# Nanobody variants against the UPF0235 protein DD714_01125

The target is the bacterial UPF0235 protein DD714_01125.

Target sequence: MGLHVRVTPRAKRAAVERLADGGLRVRVTQPPEDGRANAAVIELVAAHFGVPRRAVTIVRGAASRQKLIEIRDG

Starting nanobody, numbered sequentially along the chain: QVQLQESGGGLVQAGGSLRLSCTTSGFGNSLSAVSWFRQAPGEEREFVGRIIVSDGFIRYADSVKGRFTISRDNAKNTFYLQMNSLKTEDTAVYYCAAFSYSDFRTYWGQGTQVTVSS

Every structure and binding effect described here is a computed prediction, not a measurement.

## CDR3 and CDR2 around the end of the target helix

The first trial makes the substitution F99Y in CDR3, and the predicted effect is strongly negative relative to the starting design, our initial reference. F99 rests against target A47 and G50, where a helix ends and turns into a loop. With tyrosine, the complex cannot be modelled reliably, so there are no new contacts to read. One possibility is that the added hydroxyl finds neither room nor a partner among these small residues.

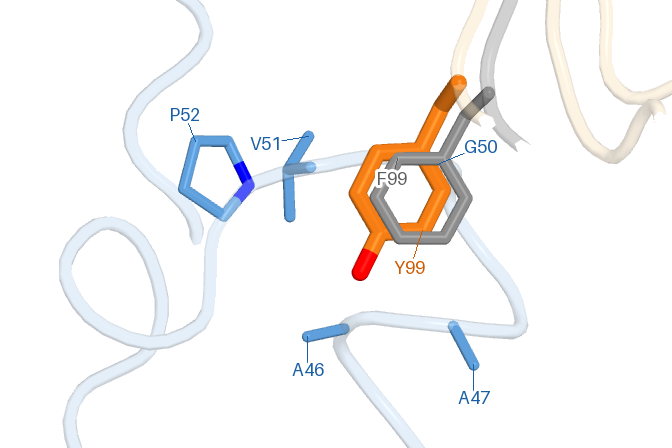
F99Y near target A46, A47, G50, V51 and P52, with the old side chain in gray, the new one in orange and target residues in blue. These views use one predicted model apiece and draw its polar contacts as dashes; some don't hold up in repeat predictions, and the text doesn't count them.

With I52V in CDR2, predicted affinity increases, and this variant becomes the reference. Valine is one carbon smaller than isoleucine but still lies against target H48 and F49. Binder F57 now reaches target F49 too, while binder F104 loses target A46 and R53. The smaller side chain may let CDR2 settle more closely around F49.

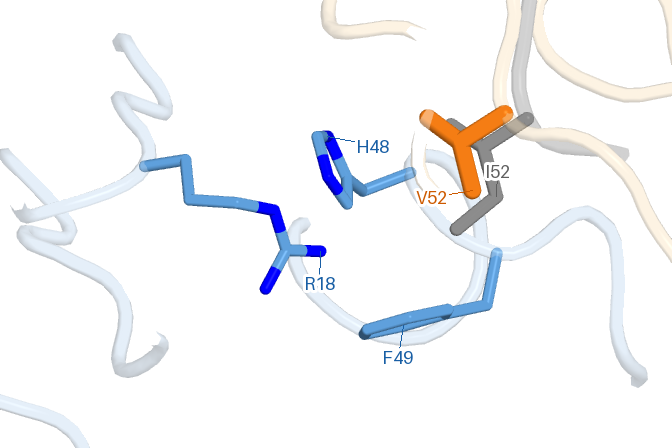
I52V beside target R18, H48 and F49.

D55Y, also in CDR2, comes out far behind in the prediction. The aspartate lies along target R18 and forms a salt bridge with it, whereas the tyrosine variant finds no dependable binding orientation. Both the lost charge and the bulk of the ring could contribute.

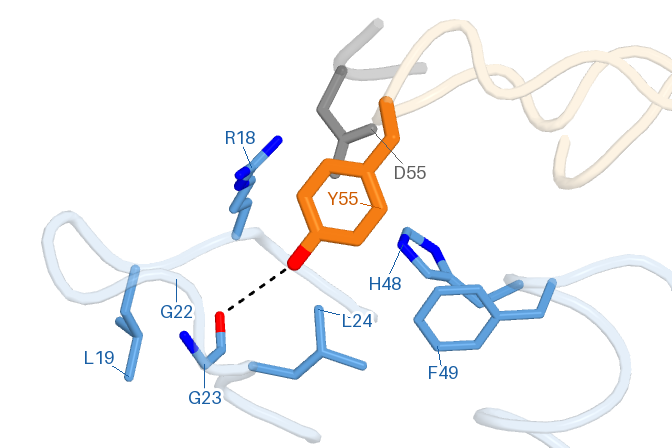
D55Y with nearby target residues, including R18, L24, H48 and F49.

Combining D55L with F99H is predicted to be highly deleterious. Leucine cannot replace the salt bridge to target R18, and histidine brings a smaller, more polar ring to the position facing target A47 and G50. The placement of the nanobody is again uncertain, and this trial cannot divide the cost between the substitutions.

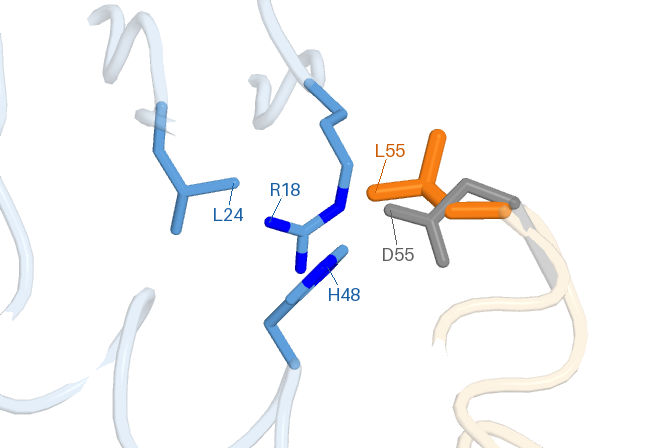
D55L, laid onto the earlier design's pose, near target R18, L24 and H48.

For Y101K in CDR3, the predicted effect is positive. The tyrosine leans on target A47, which the lysine only grazes, so the gain is unlikely to come from a direct contact. The surroundings shift instead: binder F99 exchanges target A47 for V51, binder F104 regains target A46, and framework F37 meets target G74. Removing the ring may allow a better overall fit. K101 joins V52 in the reference.

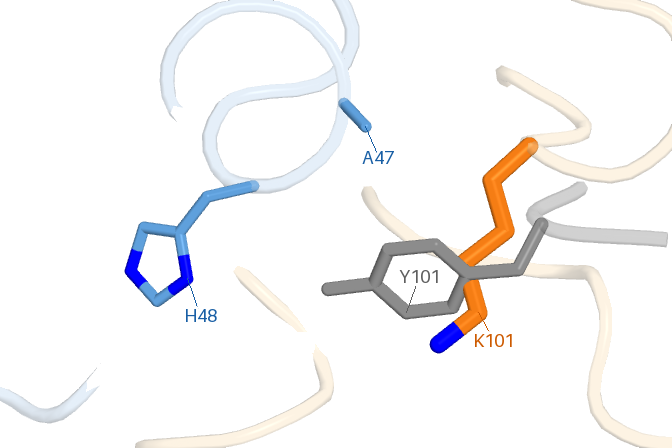
Y101K beside target A47 and H48.

## CDR2 facing target M1, R18 and D73

The next trial pairs F57L in CDR2 with S100T in CDR3, and predicted affinity decreases sharply. The F57 ring spans target M1, R18 and F49, but leucine keeps only F49. Binder position 100 makes no lasting contact as either serine or threonine. That makes the lost ring the likelier cause, although neither substitution is tested alone here.

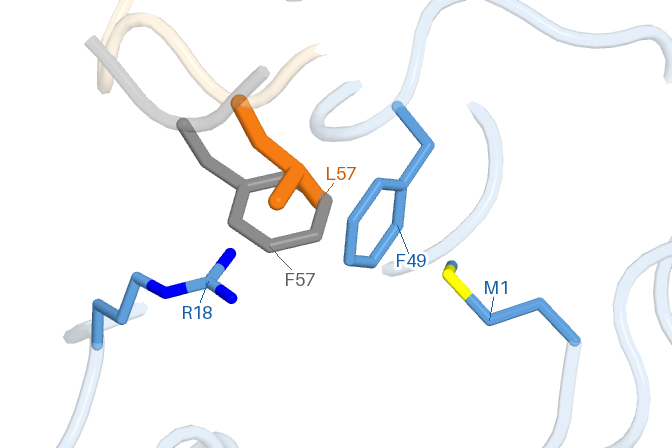
F57L among target M1, R18 and F49.

L31I in CDR1 together with F57S also falls far behind in the prediction. Neither side chain at position 31 consistently engages the target. Serine at 57 gives up target M1 and F49 and scarcely reaches R18, and contacts also disappear between binder F37 and target G74 and between binder F104 and target A46. A small polar group probably leaves the ring's space unfilled, though an indirect effect of L31I cannot be excluded.

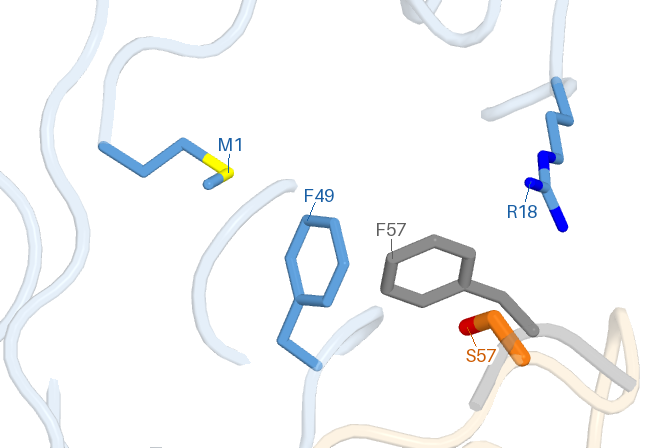
F57S with target M1, R18 and F49.

R59H in CDR2 is predicted to be roughly neutral, and the reference keeps its arginine. R59 touches target M1 and forms a salt bridge with target D73. Histidine retains M1 and hydrogen-bonds to D73, while binder F37 loses target G74. A hydrogen bond appears to be an adequate replacement here, perhaps because binder R50 also pairs with the charge on D73.

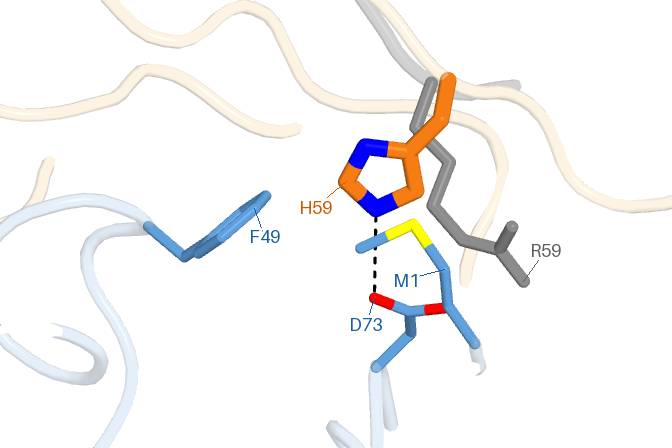
R59H near target M1, F49 and D73.

Next door, I58T leaves predicted affinity essentially unchanged and is not carried forward. Neither isoleucine nor threonine has a stable contact with the target, which plausibly explains why a change in polarity matters so little.

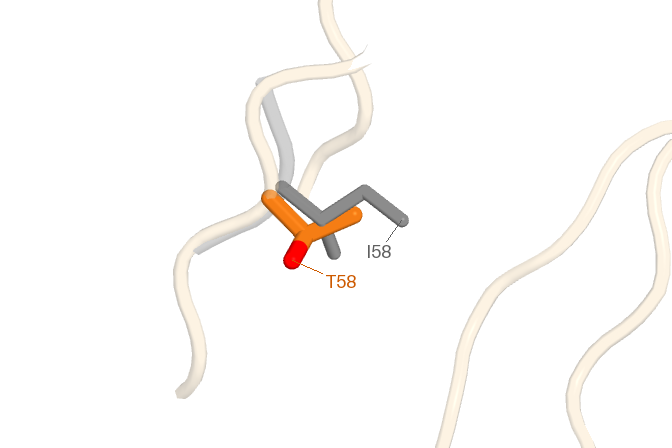
I58T, with no target residue close enough to be drawn.

F57Y comes out about level in the prediction, so phenylalanine stays. Tyrosine covers the same target residues, M1, R18 and F49. Set beside the leucine and serine variants, this suggests that the broad aromatic face is what counts, and that the site accepts a hydroxyl without gaining from it.

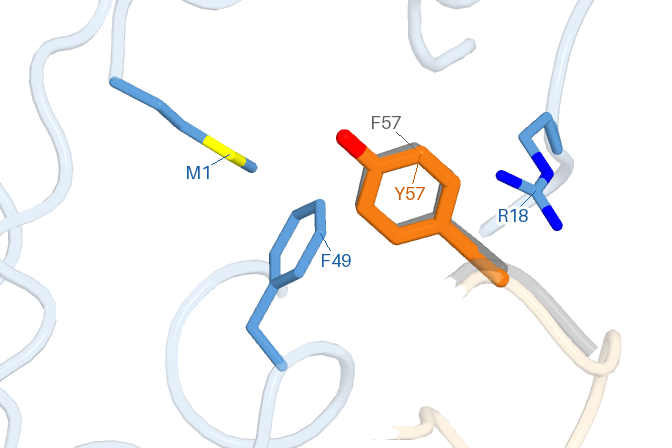
F57Y against target M1, R18 and F49.

## CDR2 around target H48 and F49

V52Q has a large negative predicted effect. Valine offers a nonpolar surface to target H48 and F49; glutamine keeps F49 and hydrogen-bonds to both the backbone and the side chain of H48. However, binder D55 loses its own hydrogen bond to H48, and binder F57 loses target M1 and F49. The longer polar side chain seems to make its bonds at its neighbours' expense, a reminder that new hydrogen bonds need not improve an interface.

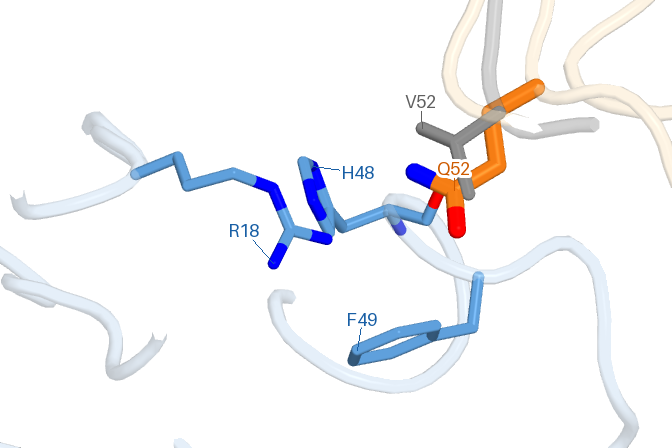
V52Q beside target R18, H48 and F49.

S54Q in CDR2, made together with S102T in CDR3, comes out ahead in the prediction, and both enter the reference. S54 hydrogen-bonds to target H48, whereas the longer glutamine lies against H48 and reaches the backbone of V16 on a target strand to form a hydrogen bond. Binder F99 also returns from target V51 to A47. Position 102 has no persistent contact before or after, so the reach of Q54 is the more obvious explanation, but the gain can only be assigned to the pair.

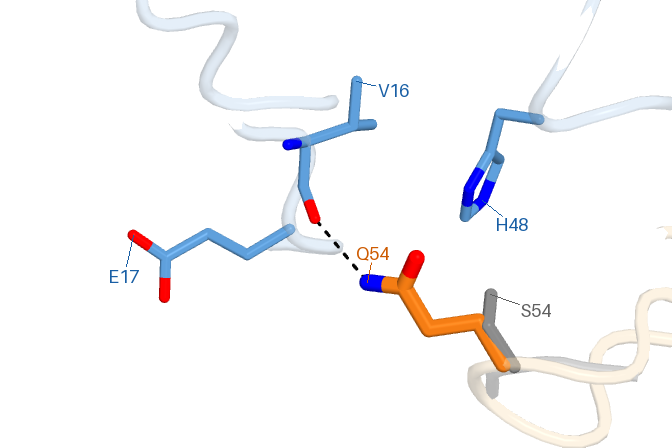
S54Q near target V16, E17 and H48.

Predicted affinity decreases with V52T. Threonine has nearly the shape of valine, with a hydroxyl in place of one methyl group, and it keeps target H48 but loses F49. Together with the glutamine result, this points to a preference for a compact, fully nonpolar side chain next to that phenyl ring.

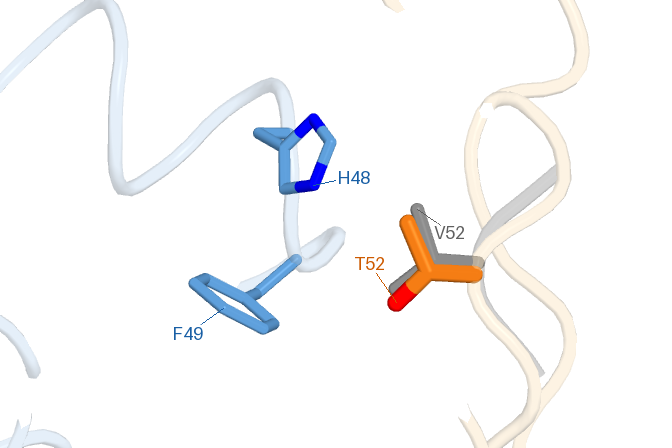
V52T against target H48 and F49.

D55L, now on its own, is predicted to be deleterious. The aspartate's salt bridge to target R18 and hydrogen bond to target H48 give way to leucine contacts with target V16, E17, H48 and F49, plus a backbone hydrogen bond to R18. Binder G56 also bonds to R18 through its backbone, and binder S32 and F57 pick up target H48 and L3, respectively.

Against those gains, binder V52 loses target H48, Q54 loses its bond to target V16, and F37 loses target G74. The extra packing apparently does not repay the disrupted polar network. The penalty is smaller than with D55L and F99H together, which hints that histidine adds its own cost, although the two trials have different references.

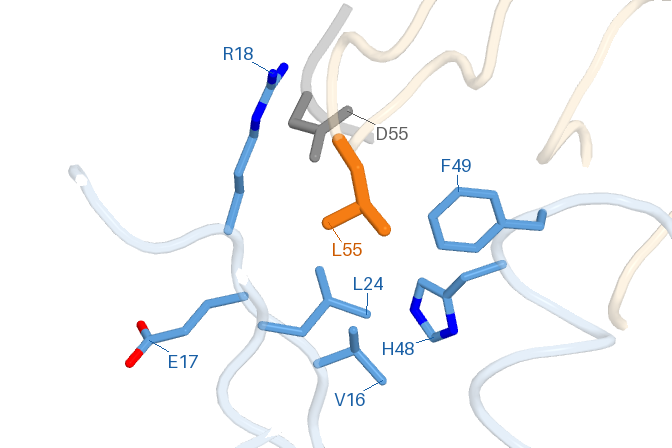
D55L among target V16, E17, R18, L24, H48 and F49.

When F57S is made alone, the predicted effect is strongly negative. The ring's contacts with target M1, R18 and F49 again shrink to a glancing touch on R18. The losses spread to other binder residues: R59 leaves target M1, R50 loses its hydrogen bond to the backbone of target D73, and F37 leaves target G74. Serine is thus enough for a large penalty without L31I, and the ring may help hold both ends of the target chain against the nanobody.

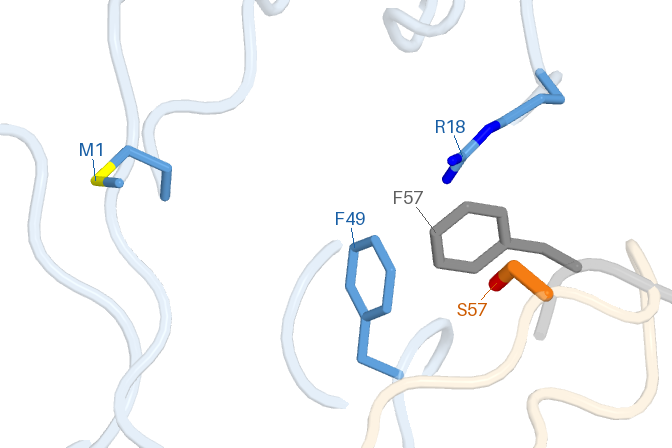
F57S beside target M1, R18 and F49.

## CDR3, CDR1 and CDR2 along target A47 to G50

F99M in CDR3 comes out behind in the prediction. Methionine keeps target G50 but trades A47 for V51 and P52, moving its contacts from the helix toward the following loop, and binder F104 loses target A46. Hydrophobicity alone seems insufficient. Given the tyrosine and histidine variants as well, the site probably prefers a flat ring without polar groups.

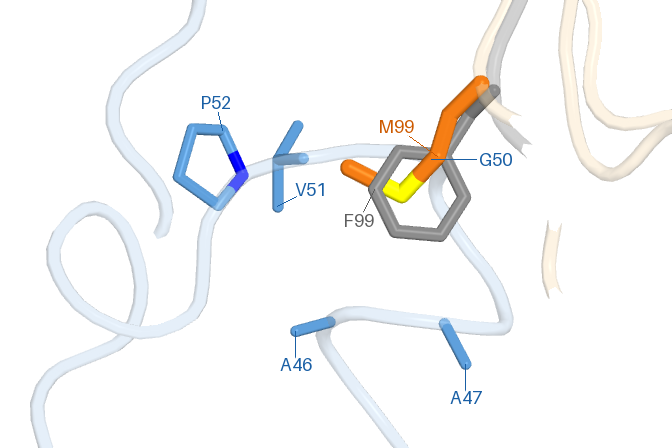
F99M near target A46, A47, G50, V51 and P52.

In CDR1, A33T lowers predicted affinity. Alanine only brushes target H48, F49 and G50, while threonine makes fuller contact with F49 and G50. The contacts alone do not explain the loss, though a branched, partly polar side chain may be awkward so close to the target's turn.

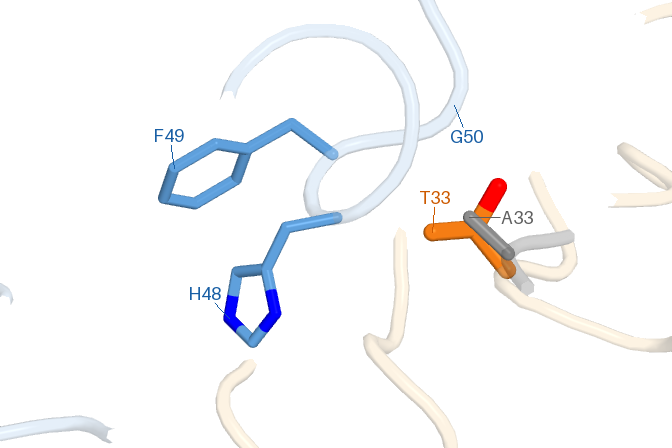
A33T facing target H48, F49 and G50.

The predicted effect of Q54Y in CDR2 is negative. Tyrosine stays against target H48 but lacks glutamine's hydrogen bond to the backbone of target V16. Binder D55 also loses its bond to H48, and binder F99 slips from target A47 to V51. A flexible amide seems better able than a rigid ring to link the target's strand and helix.

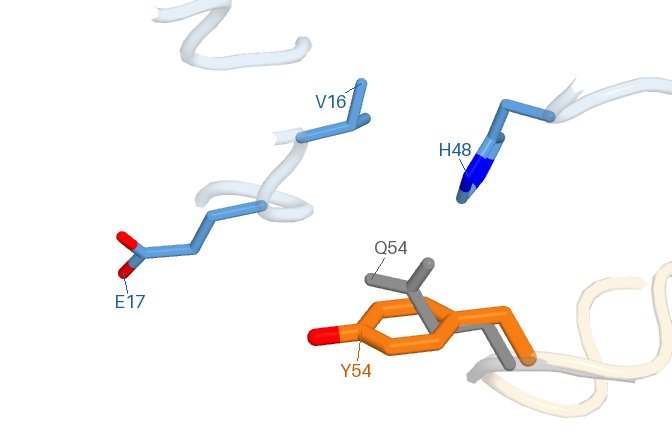
Q54Y beside target V16, E17 and H48.

With A33V in CDR1 and R59L in CDR2 together, predicted affinity drops steeply. In the reference, A33 sits lightly against target H48, F49 and G50, and R59 engages target M1 and D73. The variant yields no trustworthy model of the complex. Valine may crowd the turn, and leucine can offer D73 neither a salt bridge nor a side-chain hydrogen bond, but these effects cannot be separated.

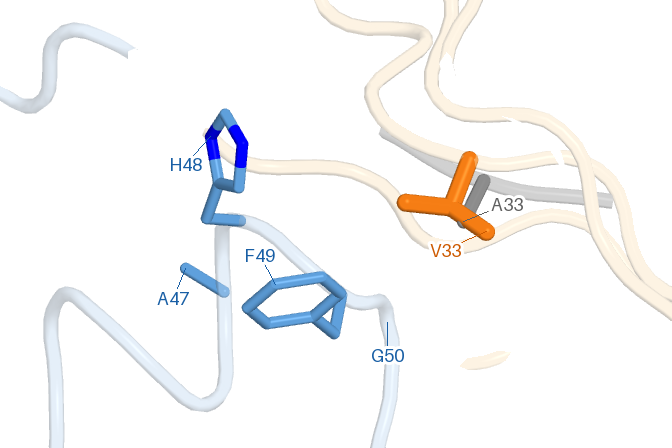
A33V near target A47, H48, F49 and G50.

## The interface as a whole

The best design of the series carries I52V, S54Q, Y101K and S102T. It comes out far ahead of the starting nanobody in the prediction, and its interface is modelled with confidence.

Its sequence: QVQLQESGGGLVQAGGSLRLSCTTSGFGNSLSAVSWFRQAPGEEREFVGRIVVQDGFIRYADSVKGRFTISRDNAKNTFYLQMNSLKTEDTAVYYCAAFSKTDFRTYWGQGTQVTVSS

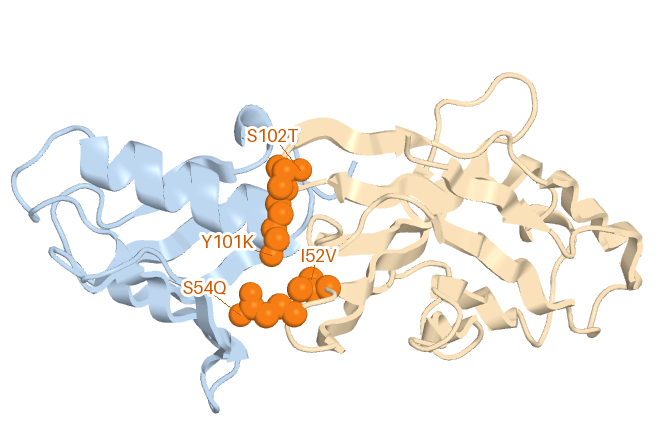
The whole final complex, with the target in pale blue, the binder in pale orange and the side chains that differ from the start as orange spheres.

The predictions favor a binder that surrounds the end of the target helix and extends to target M1, R18 and D73. In CDR2, that means a compact nonpolar valine at 52, an aspartate at 55 for target R18 and H48, and an aromatic ring at 57, either phenylalanine or tyrosine. Glutamine at 54 can reach the target backbone at V16, and either arginine or histidine at 59 gives D73 a polar partner. In CDR3, phenylalanine is preferred at 99 and lysine does better than tyrosine at 101, while in CDR1 alanine is preferred at 33.

Several binder residues support the modelled interface but are never varied, so their preferences remain untested. S32 hydrogen-bonds to the backbone of target A47, and R50 bonds to the backbones of target F49 and D73 and forms a salt bridge with D73. Framework F37 and F47 meet target G74 and D73, respectively, and F104 covers target E43, A46, A47 and R53.

The predictions argue against polar side chains at binder position 52, tyrosine at 54 or 99, removal of the acid at 55, loss of the ring at 57 or 99, and added bulk at 33. Above all, they favor keeping the aromatic packing and the polar network around target R18 and H48 intact over adding contacts that disturb them.